# Minibinder variants against ribosomal protein bL25

The target was large ribosomal subunit protein bL25 from Gammaproteobacteria.

Target sequence: MLTIYGISRTKCGKKASRRLRLQNKFPAIIHVSLISNISIELSQNDFINIEMKNSDFYKSEVILIVDKVKYIVKIQEIQRHAFKSKILHIDFLKVSV

Starting binder sequence: SHLTRREREEDEAEAERITREMERLYERLGISGERQIRYFKQFKRLRKRYKTTAAALRALKAEIEAEQ

Predicted complex (target, then binder):
Amino acid sequence: MLTIYGISRTKCGKKASRRLRLQNKFPAIIHVSLISNISIELSQNDFINIEMKNSDFYKSEVILIVDKVKYIVKIQEIQRHAFKSKILHIDFLKVSV
Amino acid sequence: SHLTRREREEDEAEAERITREMERLYERLGISGERQIRYFKQFKRLRKRYKTTAAALRALKAEIEAEQ
Repeated sequence: MLTIYGISRTKCGKKASRRLRLQNKFPAIIHVSLISNISIELSQNDFINIEMKNSDFYKSEVILIVDKVKYIVKIQEIQRHAFKSKILHIDFLKVSV
Repeated sequence: SHLTRREREEDEAEAERITREMERLYERLGISGERQIRYFKQFKRLRKRYKTTAAALRALKAEIEAEQ
């Protein structure tokens, strides 16, 4: 099971989004329930490297560690740039075990 | 649809209760992560048809129970 590290976000908006792009990061959401989510940020390089090494990773459960909290998640949706190898946003769903 | 502030707060509380019930349902029935994604997408579709989040969650829960 693959492990991905992220950082929780408390600030959102255009200014915060610009800072993520400058740091080569992208926003993501973990849906911890049907009605609750947490906002995180992930590294473009880390995610793309995992993606290149594991073609089936989209179908798998992954461990997502955010500020030392472990989530077992699946990818629900990925938004990609139309013509660059860049991820714009990911929706993760926390799965009950 | 337009809800008052009080109505929104009541809906949020009820939606939280139903969500916890559904989490327990998923655990009891051993519902896979892939099925949970399907239900999440179904909930988003149901939410468009119902005035409140709680009503959409009740509808989803009833549909899952009917599959058993």

However plausible they look, the structures and binding effects described here were all computed, not measured.

1. The first candidate carried I37F in binder helix 2, where the isoleucine rested against target K74 and L93. Compared with the starting design, which served as the first reference, the mutation produced looser predicted binding. The model could not place this binder reliably, so there were no new contacts to inspect. An aromatic ring may have been too bulky for the site, and I37 stayed.

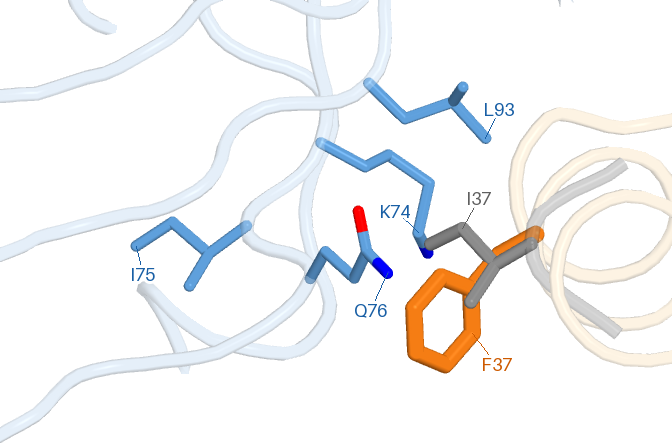
Binder I37F beside target K74, I75, Q76 and L93, with the old side chain gray, the new one orange and target residues blue. Throughout, dashed lines are the polar contacts of just the one model drawn; the text goes by what most predictions agree on, which may be fewer bonds.

2. M22I replaced a helix 1 methionine that lay against target L34. The binder bearing it was predicted to stick far better than the reference. I22 still met L34, while binder Y26 and Q36 gained packing on target S96 and binder L60 reached target L34. The shorter, less flexible isoleucine probably helped the helices settle against both target loops. This candidate became the reference.

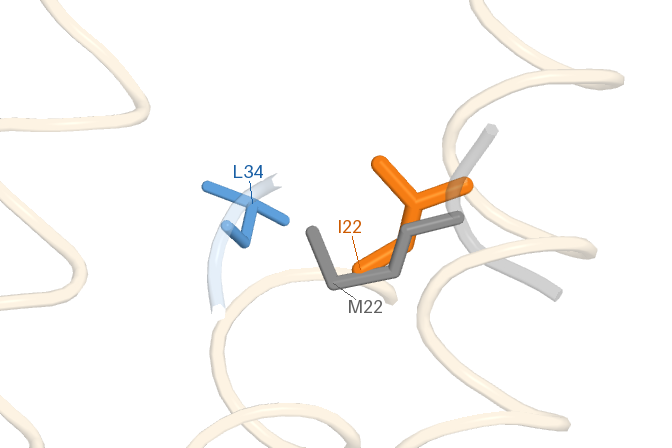
Binder M22I next to target L34.

3. E23H changed a helix 1 glutamate that only grazed target V32, S33 and S96. The computed verdict was that it made little difference. H23 packed against target S33 and hydrogen-bonded to S96 and the L34 backbone. Binder T19 and E27 picked up target I35 and S96, respectively, but binder K41 lost target Q76. That loss, or the cost of burying polar groups, may have offset the gains. E23 was retained.

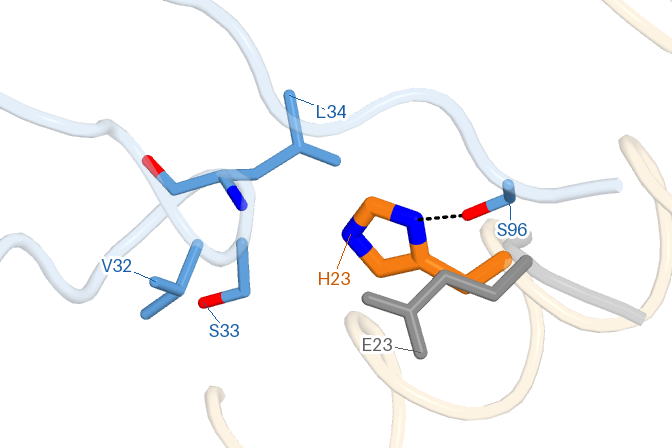
Binder E23H with target V32, S33, L34 and S96.

4. K41R exchanged a helix 2 lysine that leaned on target Q76. This variant was expected to associate more readily than the reference. R41 formed a hydrogen bond to the Q76 backbone, suggesting that arginine's longer reach and planar guanidinium group suited this strand better than lysine's amine. The reference now carried M22I and K41R.

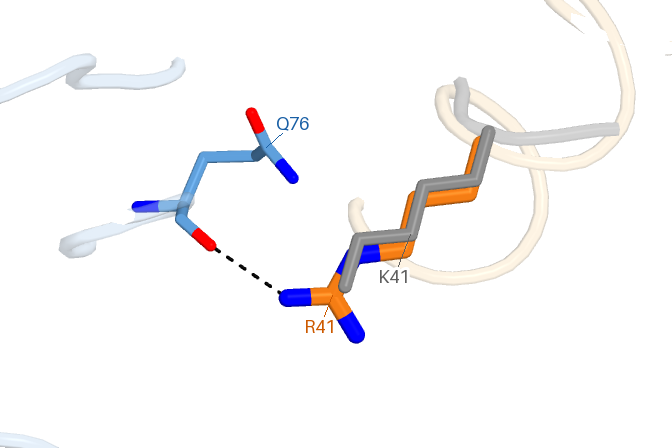
Binder K41R alongside target Q76.

5. A15G, I31N and G33N came together. All the original residues made only glancing contact: A15 in helix 1 with target I35, I31 in a loop with target S96, and G33 in helix 2 with target E61, K74 and V95. With these mutations, the modelled binder appeared to bind much less tightly, and no dependable complex emerged. Glycine within a helix and asparagines around a turn could have disturbed the fold, but their effects could not be separated. None was kept.

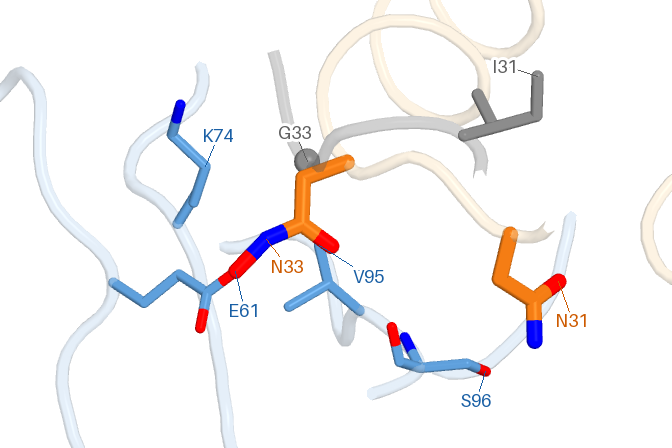
Binder G33N and I31N near target E61, K74, V95 and S96.

6. E16A shortened a helix 1 glutamate that sat against target I35. Applied to the reference, it was roughly neutral for predicted binding. Alanine scarcely reached I35, so the original contact was probably worth little, as might be expected of a charged side chain beside a hydrophobic one. The reference kept E16.

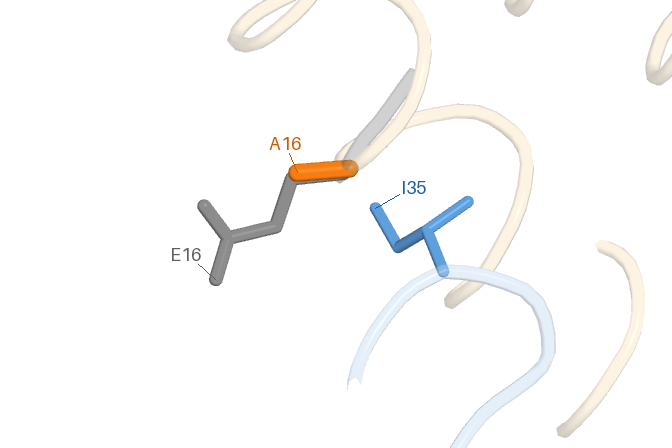
Binder E16A beside target I35.

7. Q36V replaced a helix 2 glutamine that packed against target V95 and S96 and hydrogen-bonded to the S96 backbone. It produced far looser predicted binding than the reference. V36 merely brushed target V97; binder Y26 lost target S96, and binder I37 and F40 lost target Q76. New packing of binder T19 on target I35 and binder I37 on target V95 did not compensate. Valine is short and its side chain cannot hydrogen-bond, so it likely removed an anchor. Q36 stayed.

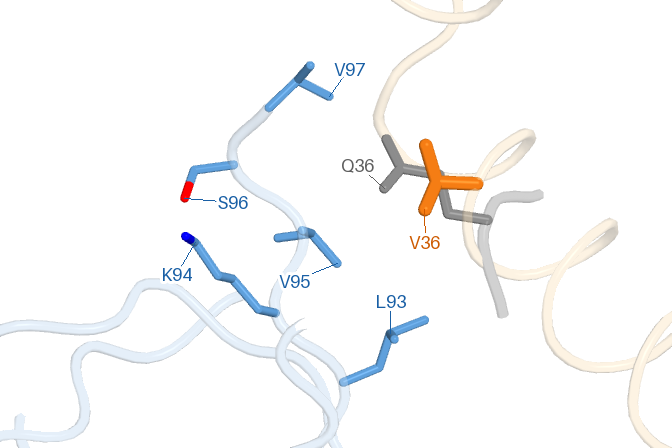
Binder Q36V with target L93, K94, V95, S96 and V97.

8. This candidate combined E23R, F40L and F43Y. Binder E23 had only skimmed target V32, S33 and S96. In helix 2, F40 had nestled among target H31, L34, Q76 and L93, and F43 had covered target L34 and I35. The mutant was predicted to stick far worse than the reference and had no reliable bound arrangement. Shrinking the central F40 or adding a hydroxyl beside hydrophobic residues could have been responsible, though neither was tested alone. The set was dropped.

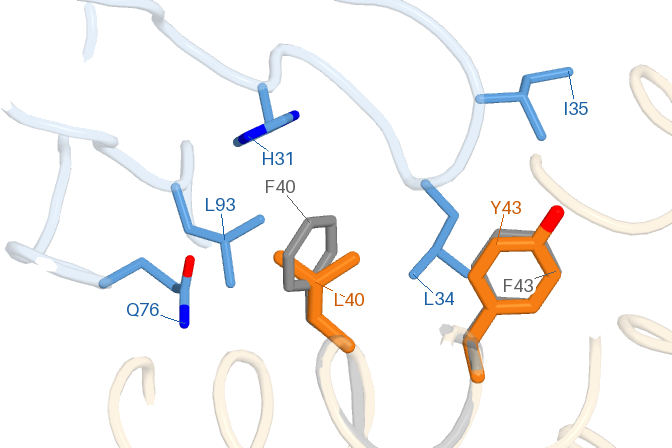
Binder F40L and F43Y, overlaid on the reference pose, with target H31, L34, I35, Q76 and L93.

9. F43W enlarged the helix 2 ring that lay over target L34 and I35. The calculation judged it essentially inconsequential. W43 packed against L34 and hydrogen-bonded to its backbone, but no longer packed on I35, and binder L60 lost target L34. The indole seemed to trade hydrophobic contact for a polar one at about equal value, and F43 remained.

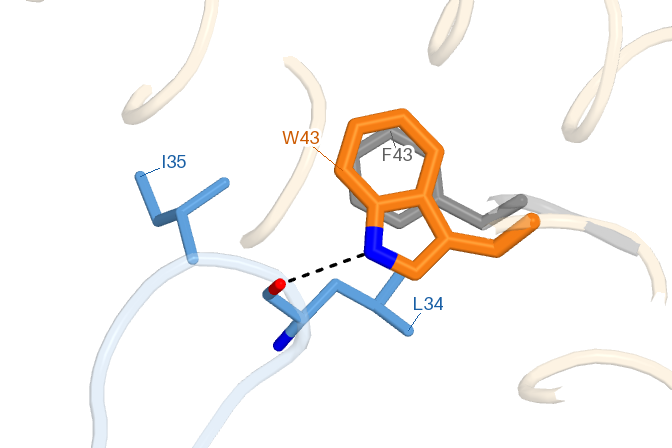
Binder F43W next to target L34 and I35.

10. Q36R returned to the glutamine that contacted target V95 and bonded to the S96 backbone. The variant was predicted to associate much less readily than the reference. R36 made only marginal contact with target L93 and S96, and binder Y26 and I37 lost target S96 and Q76, respectively. Salt bridges appeared from binder E34 to target K74 and from binder K44 to target E77, but apparently could not replace glutamine's close fit. The reference was unchanged.

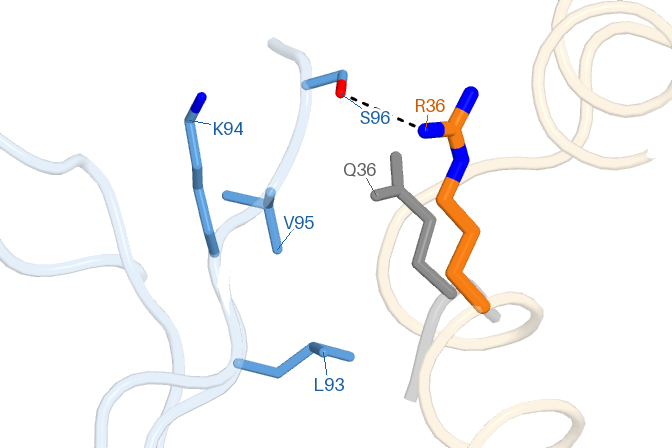
Binder Q36R near target L93, K94, V95 and S96.

11. Q36M put a flexible, nonpolar side chain in place of the same glutamine, beside target V95 and S96. With it, the binder appeared to bind less tightly in the model. M36 packed against target V95 and V97, but the hydrogen bond vanished, and binder Y26 and I37 again lost target S96 and Q76. Holding on to V95 may explain why the penalty was milder than for valine or arginine. It was not adopted.

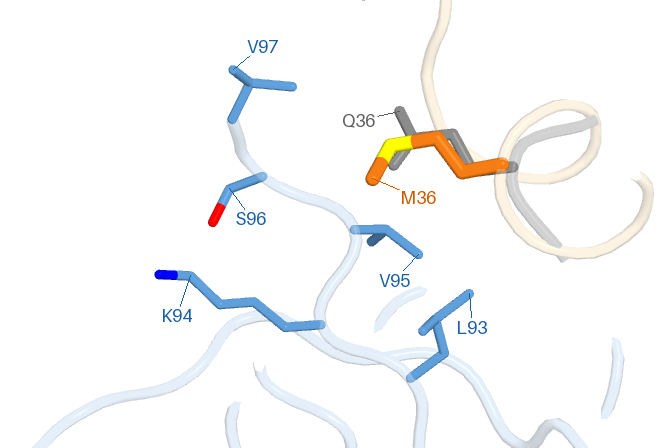
Binder Q36M with target L93, K94, V95, S96 and V97.

12. E27V, E34D and E65R were introduced together. Binder E27 in helix 1 had lightly touched target S96 and V97, binder E34 in helix 2 had hardly reached target K74, and E65 in helix 3 had no persistent target contact. Applied to the reference, the set favored predicted binding. V27 packed against S96 and V97, D34 formed a salt bridge with K74, and R65 still had no steady partner. Both the nonpolar packing and the charge pairing were plausible contributors, but neither was isolated. All three mutations entered the reference.

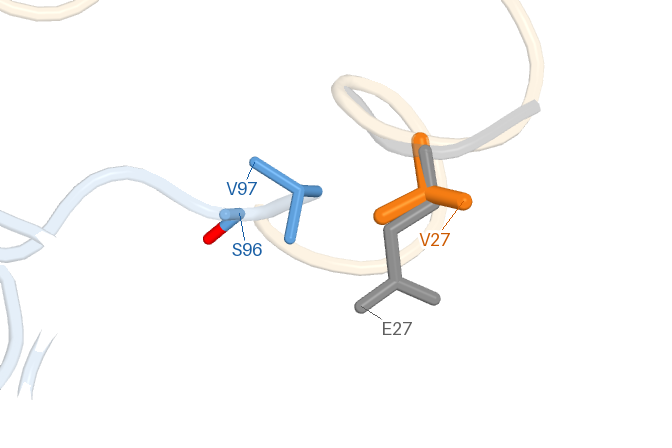
Binder E27V beside target S96 and V97.

13. E16A, I22T and R41P altered binder residues that, respectively, grazed target I35, rested on target L34, and hydrogen-bonded to both the backbone and side chain of target Q76. The computed verdict was strongly detrimental, with no trustworthy pose. Proline cannot make arginine's bonds and tends to break helices, while threonine brings polarity to a hydrophobic site. Those two were likelier causes than E16A, which had been neutral on an earlier reference. The candidate was set aside.

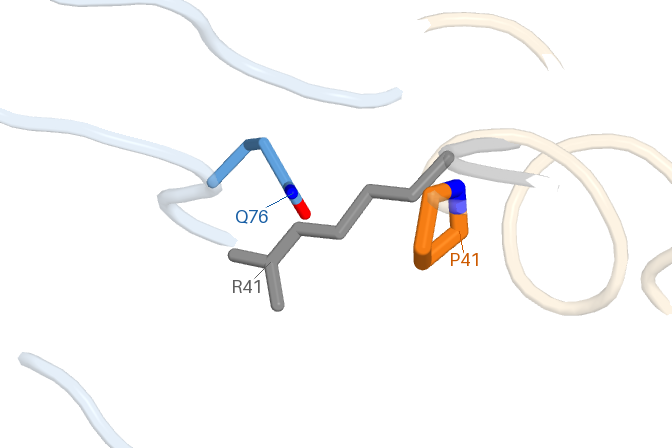
Binder R41P alongside target Q76.

14. The next combination was G33R, F43I and L57Q. Binder G33 had been at the fringe of target E61, K74 and V95, F43 had covered target L34 and I35, and L57 in helix 3 had pressed on target L34. This variant was expected to associate far less readily than the reference, and it could not be placed with confidence. A poorer hydrophobic seat for L34 or crowding by the arginine might account for that. None was carried forward.

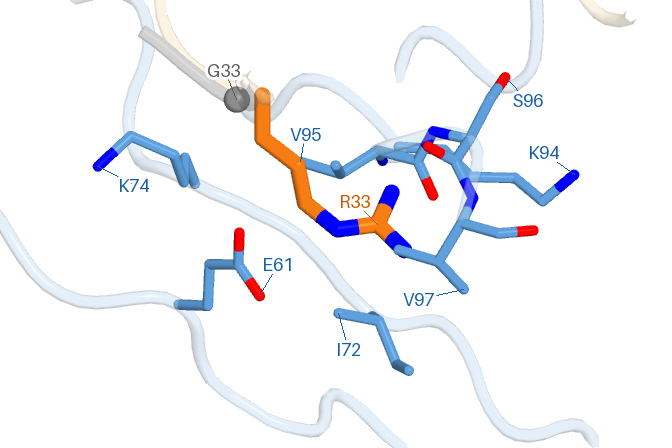
Binder G33R, overlaid on the reference pose, with target E61, I72, K74, K94, V95, S96 and V97.

15. L57F changed only the helix 3 leucine that met target L34. With it, the modelled binder appeared to hold the target much less tightly. F57 reached both L34 and I35, but binder F43 lost those same target residues and binder L60 lost L34. The larger ring probably displaced its neighbors from a well-fitted cluster. L57 stayed.

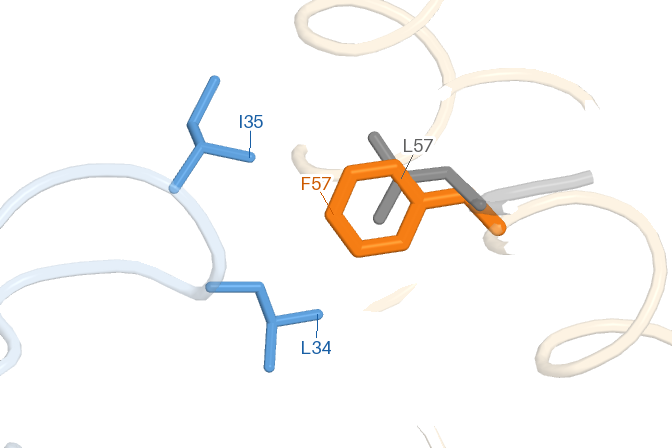
Binder L57F next to target L34 and I35.

16. Q36L substituted leucine for the glutamine that lay against target V95 and bonded to the S96 backbone. Applied to the reference, it strongly disfavored predicted binding. L36 only skimmed target L93, K94, V95 and V97. Binder Y26 and V27 came away from target S96, and binder I37 from target Q76. Similar bulk was seemingly no substitute for the amide, and Q36 was retained.

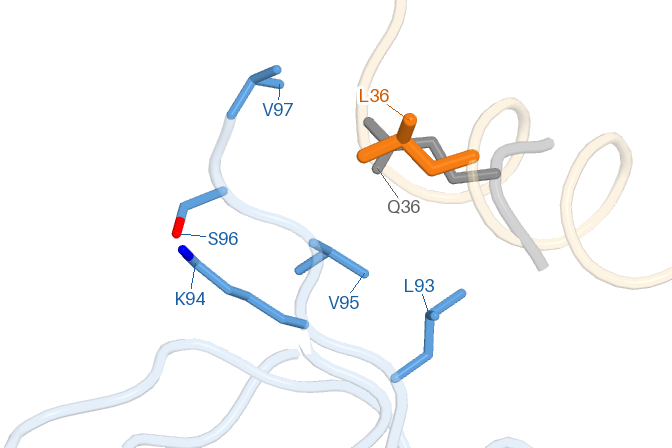
Binder Q36L with target L93, K94, V95, S96 and V97.

17. Q36Y was joined by L60F and A62E in helix 3. Binder Q36 had engaged target V95 and S96, L60 had touched target L34, and A62 had no regular target partner. Together they produced far looser computed binding than the reference. Y36 moved onto target L93, F60 kept L34, and E62 made no lasting contact. Binder K44 bonded to the target L34 backbone and binder L57 gained target I35, but binder Y26 and V27 lost their hold on the target's C-terminal tail. This resembled the other Q36 mutations, although the accompanying changes may have contributed. None was kept.

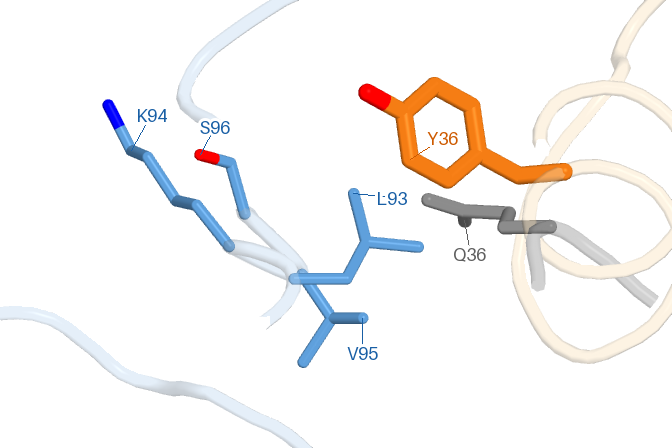
Binder Q36Y near target L93, K94, V95 and S96.

18. E16V replaced the helix 1 glutamate that by now only brushed target I35. The binder bearing it was predicted to stick about as well as the reference. V16 made similarly faint contact, so the position was probably too peripheral for added hydrophobicity to help. E16 remained.

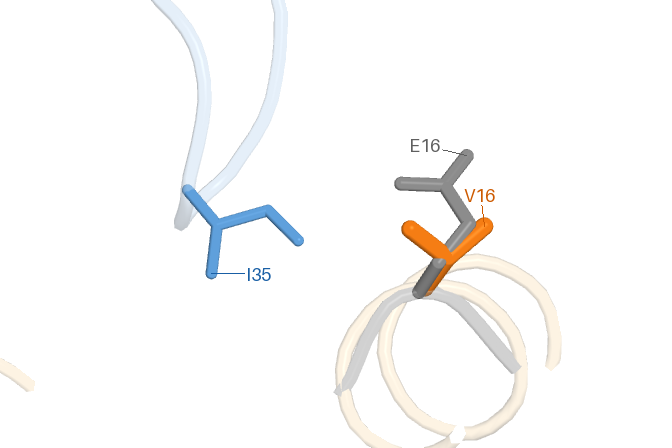
Binder E16V beside target I35.

19. I37L moved the branch point of the helix 2 side chain that contacted target K74, Q76 and L93. The predicted effect was negligible. L37 kept Q76 and L93 while giving up K74. Taken with I37F, this suggested that the site suited a medium aliphatic residue better than a ring. The reference kept I37.

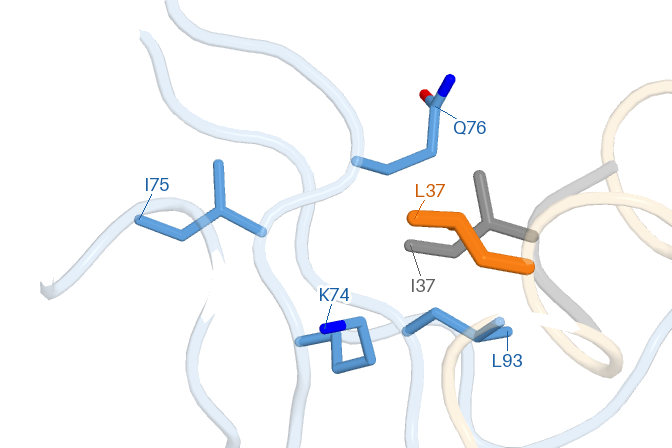
Binder I37L with target K74, I75, Q76 and L93.

The best design overall was candidate 12, carrying M22I, E27V, E34D, K41R and E65R. Its predicted binding was far better than the starting design's, and its interface was modelled with confidence.

Final binder sequence: SHLTRREREEDEAEAERITREIERLYVRLGISGDRQIRYFRQFKRLRKRYKTTAAALRALKAEIRAEQ

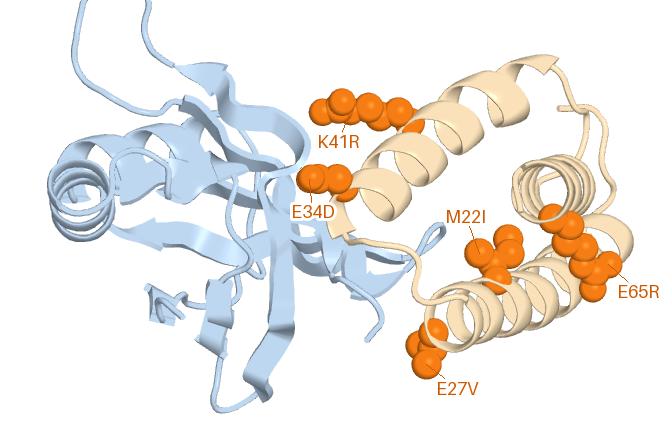
The whole final complex, with the target pale blue, the binder pale orange and side chains that differ from the start as orange spheres.

Overall, the predictions favored a snug hydrophobic seat for target L34, built from binder I22, F40, F43, L57 and L60. Shape mattered here: isoleucine did far better than methionine at 22, and tryptophan was tolerated at 43, but phenylalanine at 57 was costly. Along the target strands, the preferred binder had F40 against H31, Q76 and L93, isoleucine or leucine at 37, and arginine at 41 to hydrogen-bond with target Q76.

At the target's tail, the predictions favored glutamine at binder position 36, bonded to the S96 backbone, over every replacement tried. Binder Y26 and V27 packed nearby and binder D34 paired with target K74, though V27 and D34 were assessed only together with R65. Changes at binder positions 16 and 23 offered little on their own. The models argued against losing the Q36 amide or putting phenylalanine at 37 or 57. Less certainly, since the evidence came from combined mutations, they also argued against polar residues in the seat for target L34 and new glycines or prolines within the helices.